# Substitutions in an antibody Fv against a PepSY domain-containing protein

The target, a PepSY domain-containing protein from Bacillaceae: MQIGTRIIYNPYTGYVLNNSLYQMEGALRDDLRPDKIEFIDLPYGYNENHFDTAIEYHVDVETKTIVVDAYIDPETGEIVYNNTAKP

The starting antibody Fv: VH: EVQLVESGGALVQPGRSLRLSCAASGFTFSNYFMHWVRQAPGKGLEWVSGIGRTSNKAGYADSVKGRFTISRDNAKNSLYLQVNSLRAEDTALYYCVKLYVGLNYDGRAVLYFDYWGQGTLVTVSS VL: DIVMTQFPLSLPVTPGEPASISCRSSQSLEKPDRPIYLDWYLQKPGQSPQLLIYLVSNRFSGVPDRFSGSGSGTDFTLKISRVEAEDVGVYYCMQGLARPTFGQGTRLEIK

In the starting complex, heavy-chain CDR-H2 hydrogen-bonded to the target loop from Phe51 to Ala54. Nearby, heavy-chain Phe33 and several CDR-H3 residues gathered around target Ile55, on a strand. The light chain met target Ile79 and Tyr81 and the loop carrying Glu75 and Thr76.

Nothing was measured in a laboratory; every structure and outcome here was computed. Residues are numbered sequentially along each chain, not by an antibody scheme. Each variant was made from, and compared with, the best design so far, called the current lead.

## Variant 1: heavy-chain Thr54 to Val and Asp106 to Gly

Predicted binding was essentially unchanged, so the starting design remained the current lead. In CDR-H2, valine gave up threonine's side-chain hydrogen bond to target Asp52 but kept the backbone one and added contact with target Glu48, perhaps an even trade. Position 106, in CDR-H3, only grazed the target before and after.

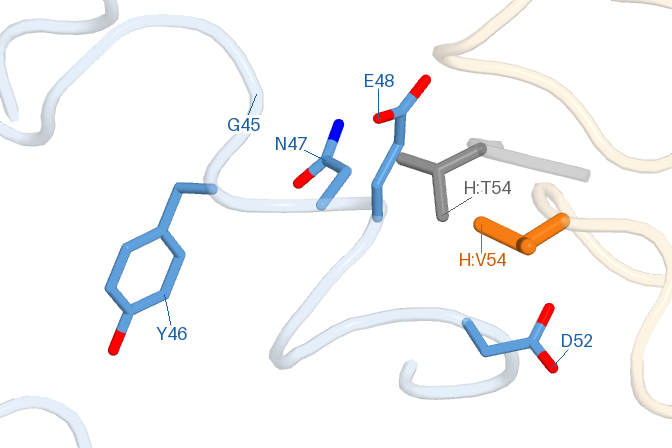
Heavy-chain Thr54 to Val, with the old side chain in gray, the new in orange, and target residues including Glu48 and Asp52 in blue. In every panel, a dashed line is a polar contact in that particular model; the discussion ignores those that don't recur across predictions.

## Variant 2: heavy-chain Gly52 to Met and Thr54 to Val

This variant was predicted to bind much more tightly and became the current lead. Where glycine had hardly reached the target, methionine extended from CDR-H2 to lie against target Asp52, Thr53 and Pro74. Heavy-chain Ser55 also gained hydrogen bonds to target Asp52. Since Val54 had brought no evident benefit in variant 1, methionine filling unused space was the likelier cause.

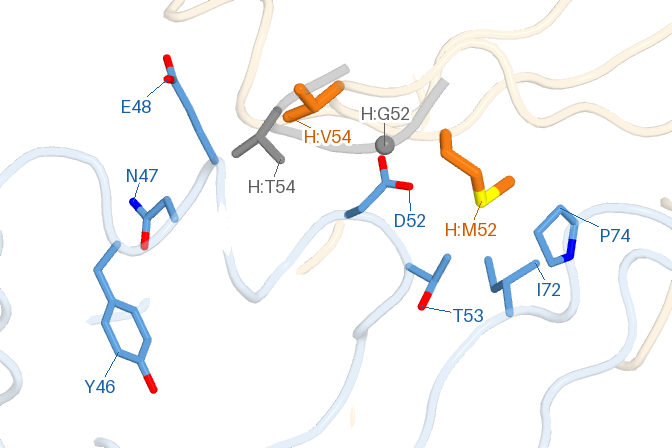
Heavy-chain Gly52 to Met and Thr54 to Val, near target Glu48, Asp52, Thr53 and Pro74.

## Variant 3: heavy-chain Arg53 to His and light-chain Phe60 to Glu

Predicted binding was sharply reduced. Arg53, in CDR-H2, had hydrogen-bonded to the backbone of target Phe51 and Ala54, whereas Phe60, in CDR-L2, had no lasting contact. The shorter histidine may have been unable to reach that backbone, but the variant could not be placed reliably on the target, leaving its contacts unknown.

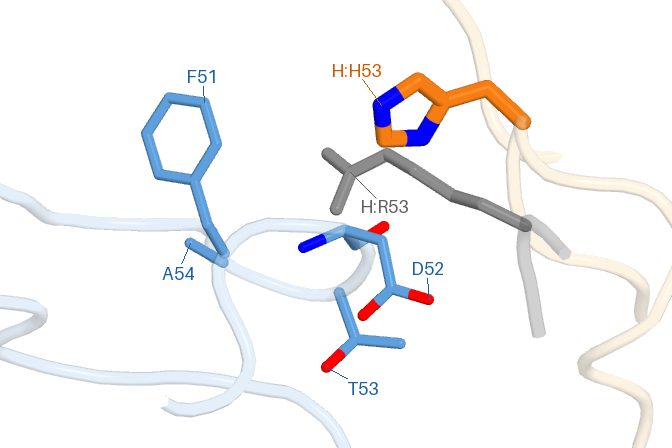
Heavy-chain Arg53 to His, beside target Phe51 through Ala54.

## Variant 4: heavy-chain Leu111 to His and Tyr112 to Arg

These CDR-H3 substitutions were predicted to destabilize the complex. Leucine had nestled against target Ile55 and Ile79, while histidine only brushed Ile79. Arg112 formed a new salt bridge with target Glu25, but the antibody shifted on the target. Putting a polar ring beside hydrophobic side chains may have cost more than the bridge returned.

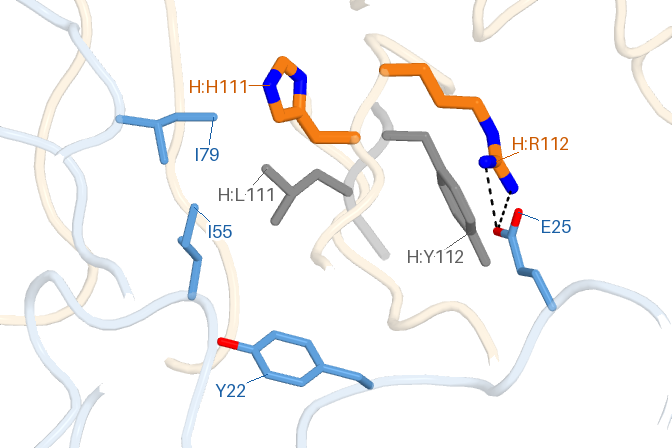
Heavy-chain Leu111 to His and Tyr112 to Arg, with target Glu25, Ile55 and Ile79.

## Variant 5: heavy-chain Phe33 to Asn and light-chain Leu55 to Tyr

The result was a far poorer predicted binder, with no dependable bound arrangement. Phe33, in CDR-H1, had covered target Thr53, Ile55 and Ile72, a largely nonpolar patch that a small, polar asparagine would probably suit poorly. Leu55, in CDR-L2, had made no consistent contact, although its replacement could also have contributed.

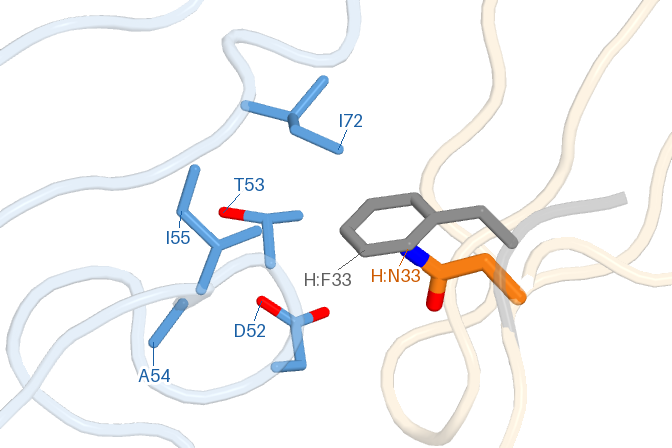
Heavy-chain Phe33 to Asn, facing target Thr53, Ile55 and Ile72.

## Variant 6: heavy-chain Met52 to Gly and Asp106 to Tyr

This pair was predicted to bind worse. Restoring glycine removed methionine's packing against target Asp52, Thr53 and Pro74. The antibody moved, and heavy-chain Ser55 lost its hydrogen bonds to target Asp52. With position 106 still marginal, this supported the inference that Met52 helped seat CDR-H2.

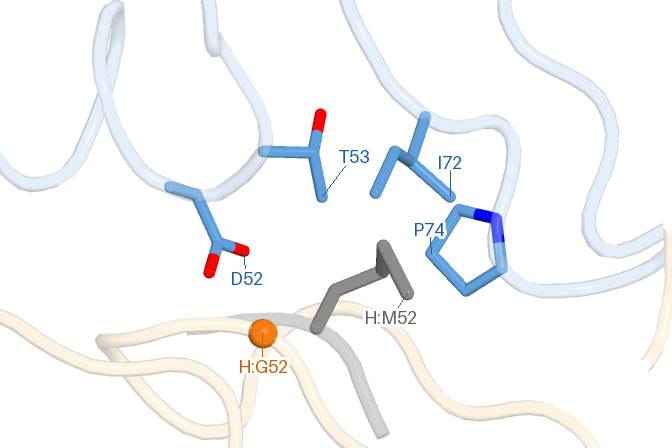
Heavy-chain Met52 to Gly, near target Asp52, Thr53 and Pro74.

## Variant 7: light-chain Tyr54 to Gln and Gly96 to Leu

Predicted binding improved, and both substitutions entered the current lead. Before and after, framework position 54 only skimmed target Tyr22, as CDR-L3 position 96 did target Ile79, so their own contacts did not explain the gain. New packing appeared elsewhere, including heavy-chain Tyr100 against target Leu21 and light-chain Lys31 against target Tyr81, suggesting an indirect effect.

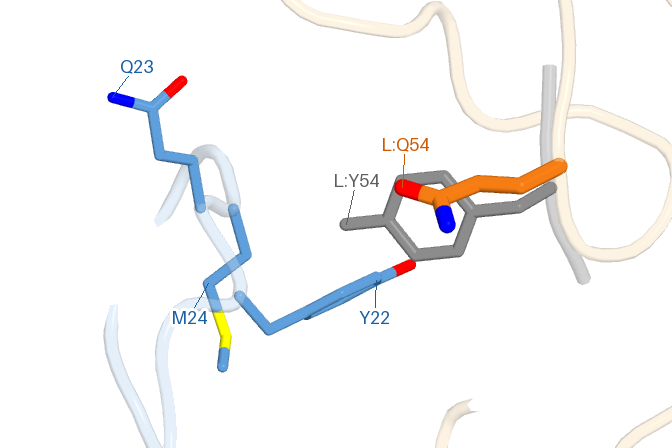
Light-chain Tyr54 to Gln, alongside target Tyr22, Gln23 and Met24.

## Variant 8: heavy-chain Gly102 to Asn and light-chain Ala98 to Leu

The variant was predicted to bind more weakly. Leu98, in CDR-L3, touched target Glu78 as alanine had, and Asn102, in CDR-H3, made little contact. However, heavy-chain Tyr100 left target Leu21, and heavy-chain Leu103 lost backbone hydrogen bonding with target Asn19. Glycine may have allowed a loop shape that asparagine disfavored.

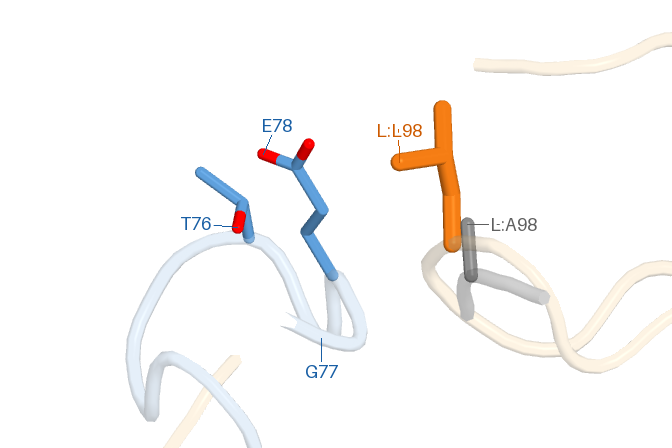
Light-chain Ala98 to Leu, beside target Thr76, Gly77 and Glu78.

## Variant 9: heavy-chain Phe33 to Trp and Ser55 to Val

Together these were predicted to destabilize the complex greatly. Tryptophan retained phenylalanine's packing partners and added a hydrogen bond to the backbone of target Asp52. Valine, in CDR-H2, lost serine's backbone and side-chain hydrogen bonds to that aspartate. Either this loss or crowding by the larger ring could have been responsible.

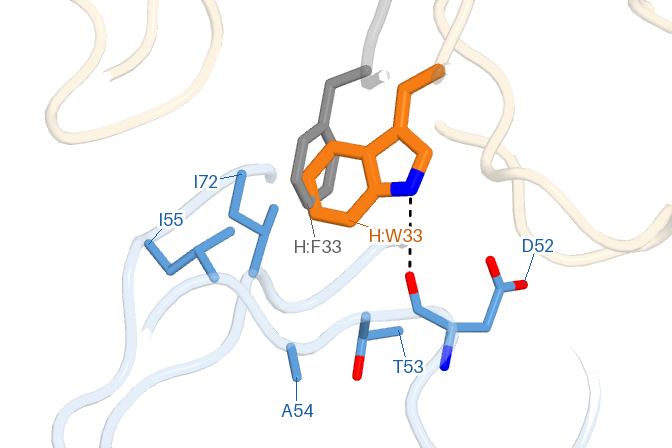
Heavy-chain Phe33 to Trp, with target Asp52, Thr53, Ile55 and Ile72.

## Variant 10: heavy-chain Ser30 to Tyr and light-chain Arg99 to Gln

Predicted binding fell steeply. In CDR-H1, tyrosine still touched target Glu48 but lacked serine's hydrogen bond to it. In CDR-L3, glutamine lost arginine's hydrogen bond to the backbone of target Glu75. Both replacements can donate hydrogen bonds, so the difficulty was plausibly one of reach and geometry.

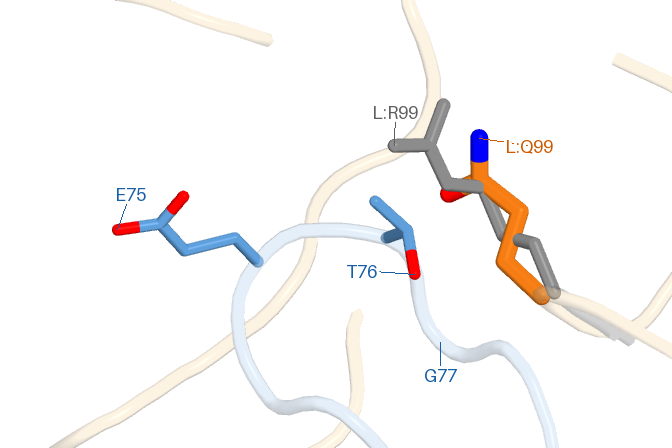
Light-chain Arg99 to Gln, near target Glu75, Thr76 and Gly77.

## Variant 11: heavy-chain Asn31 to His and Tyr112 to Arg

This was a better predicted binder and became the current lead. In CDR-H1, histidine turned a glancing contact with target Asn47 into packing and hydrogen-bonded to target Glu48. Arg112 again formed a salt bridge with target Glu25, which heavy-chain Tyr100 now also engaged.

Both substitutions supplied partners for acidic side chains, and their contributions could not be separated. The result did suggest that His111 had been the liability in variant 4.

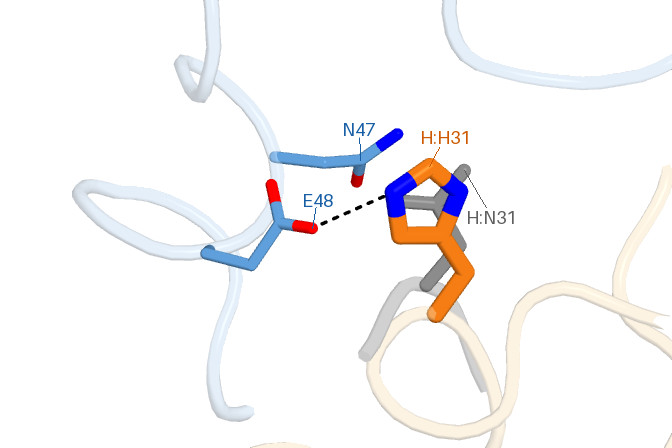
Heavy-chain Asn31 to His, next to target Asn47 and Glu48.

## Variant 12: heavy-chain Tyr100 to Phe and light-chain Gln54 to Tyr

Predicted binding was reduced. Lacking the hydroxyl, Phe100 in CDR-H3 stayed against target Gln23 but lost both packing and hydrogen bonding with target Glu25. The restored light-chain Tyr54 hydrogen-bonded to that glutamate instead. The missing hydroxyl was a plausible cause, but so was undoing part of variant 7.

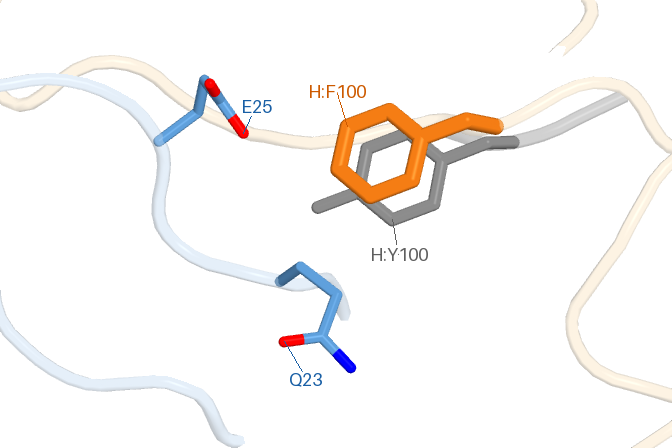
Heavy-chain Tyr100 to Phe, with target Gln23 and Glu25.

## Variant 13: heavy-chain Gly107 to Tyr and Leu111 to Trp

This CDR-H3 variant was predicted to bind far worse. Tyrosine added packing against target Tyr15 and Met24, and tryptophan reached target Ile79 as well as Ile55. Meanwhile, heavy-chain His31 lost its hold on target Asn47 and Glu48, and heavy-chain Leu103 left target Val16. The bulky rings may have won local contacts by displacing more useful ones.

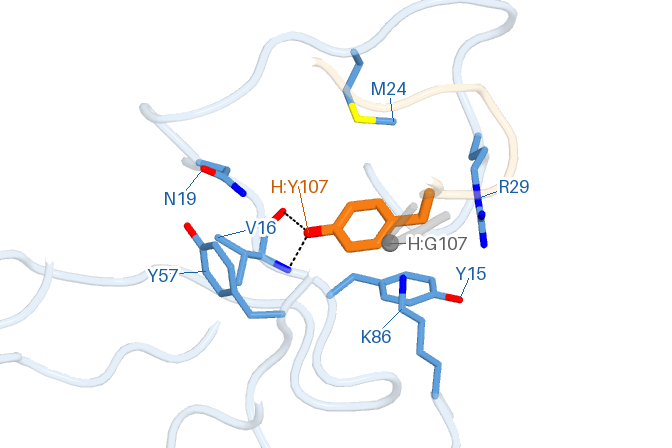
Heavy-chain Gly107 to Tyr, among target Tyr15, Val16 and Met24.

## Variant 14: heavy-chain Phe33 to Leu and Leu103 to Ile

The complex was predicted to be much less stable. Leu33 did not reproduce the aromatic ring's packing against target Thr53, Ile55 and Ile72. In CDR-H3, Leu103 had sat among target Val16, Tyr22, Met24 and Tyr57, with backbone hydrogen bonds to target Gln23 and Glu25. The beta-branched isoleucine lay against target Asn19 and Glu56 instead. Both positions stayed hydrophobic, so shape apparently mattered at one or both.

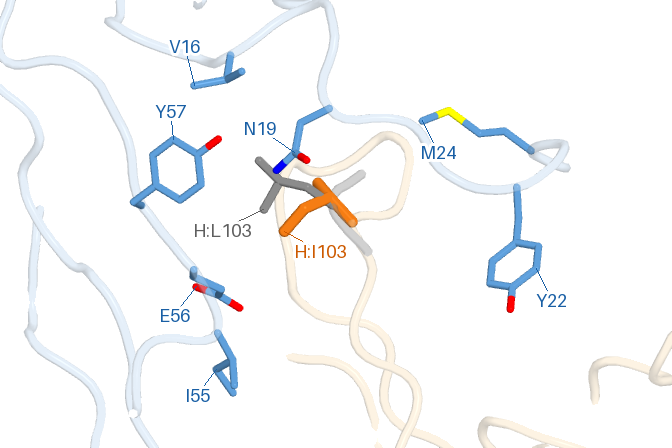
Heavy-chain Leu103 to Ile, with target Val16, Asn19, Tyr22, Met24, Glu56 and Tyr57.

## Variant 15: heavy-chain Arg53 to Val and light-chain Leu96 to Lys

These substitutions gave a much poorer predicted binder. Valine preserved the main-chain hydrogen bonds to target Asp52 but could not replace those from arginine's side chain to target Tyr22, Phe51 and Ala54. As in variant 3, this suggested a need for arginine, although Lys96 also brought a possibly unfavorable charge near target Ile79.

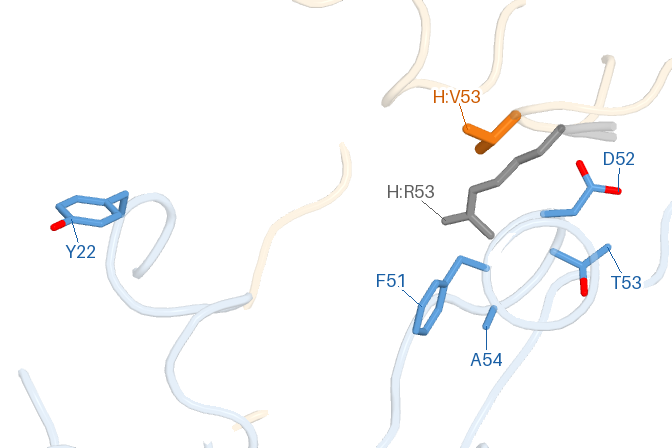
Heavy-chain Arg53 to Val, near target Tyr22, Phe51, Asp52 and Ala54.

## Variant 16: heavy-chain Gly102 to Ser and Tyr105 to Gln

The variant was predicted to bind much more weakly. In CDR-H3, Tyr105 had spread across target Leu17, Met24 and Gly26 through Leu28. Glutamine hydrogen-bonded to the backbone of target Ala27 but no longer covered Leu17, Met24 or Gly26. Ser102 made only faint contacts, while heavy-chain Val101 and Leu103 parted from target Tyr22. Losing the aromatic surface, glycine's flexibility or both could explain the decline.

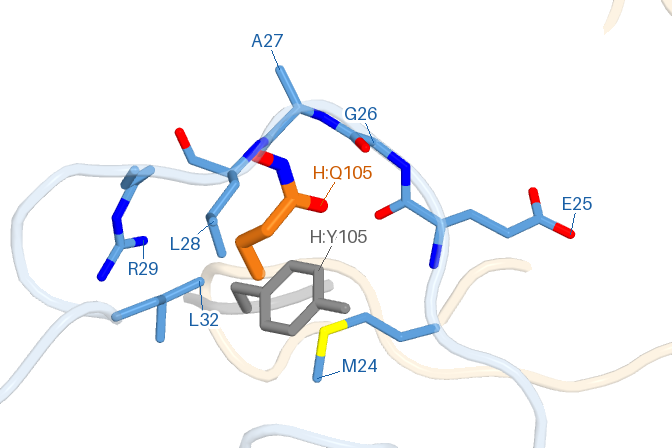
Heavy-chain Tyr105 to Gln, beside target Met24 through Arg29 and Leu32.

## The final design

Variant 11 was the best overall and was predicted to bind far better than the start, with a confidently modelled interface. It carried heavy-chain Asn31 to His, Gly52 to Met, Thr54 to Val and Tyr112 to Arg, plus light-chain Tyr54 to Gln and Gly96 to Leu.

Its sequence: VH: EVQLVESGGALVQPGRSLRLSCAASGFTFSHYFMHWVRQAPGKGLEWVSGIMRVSNKAGYADSVKGRFTISRDNAKNSLYLQVNSLRAEDTALYYCVKLYVGLNYDGRAVLRFDYWGQGTLVTVSS VL: DIVMTQFPLSLPVTPGEPASISCRSSQSLEKPDRPIYLDWYLQKPGQSPQLLIQLVSNRFSGVPDRFSGSGSGTDFTLKISRVEAEDVGVYYCMQLLARPTFGQGTRLEIK

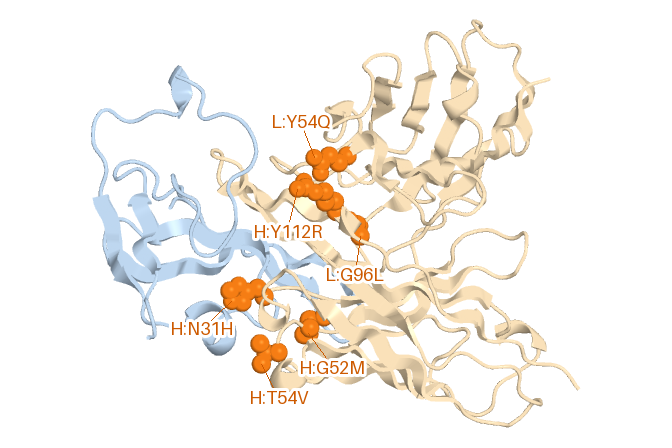
The final complex, with the target pale blue, the antibody pale orange and side chains that differ from the start as orange spheres.

## What this target wants from a binder

Because substitutions came in pairs, preferences at single positions remain inferences. Around target Asp52 and Ile55, the predictions favored heavy-chain Phe33 and Leu111 against nonpolar surface, Met52 filling the space toward target Pro74, and Arg53 and Ser55 supplying hydrogen bonds. Around target Met24, they favored heavy-chain Leu103 and aromatic Tyr105, with glycine retained at 102 and 107.

At acidic sites, the predictions favored well-placed donors and positive charge: heavy-chain Ser30 and His31 at target Glu48, heavy-chain Tyr100 and Arg112 at target Glu25, and light-chain Arg99 at the backbone of target Glu75. Light-chain Gln54 and Leu96 were favored together despite little direct contact.

The predictions disfavored variants that put polar residues on the hydrophobic patches, shortened the hydrogen-bonding arginines, or added bulky rings at heavy-chain 107 and 111. New contacts often failed to compensate when established ones were lost.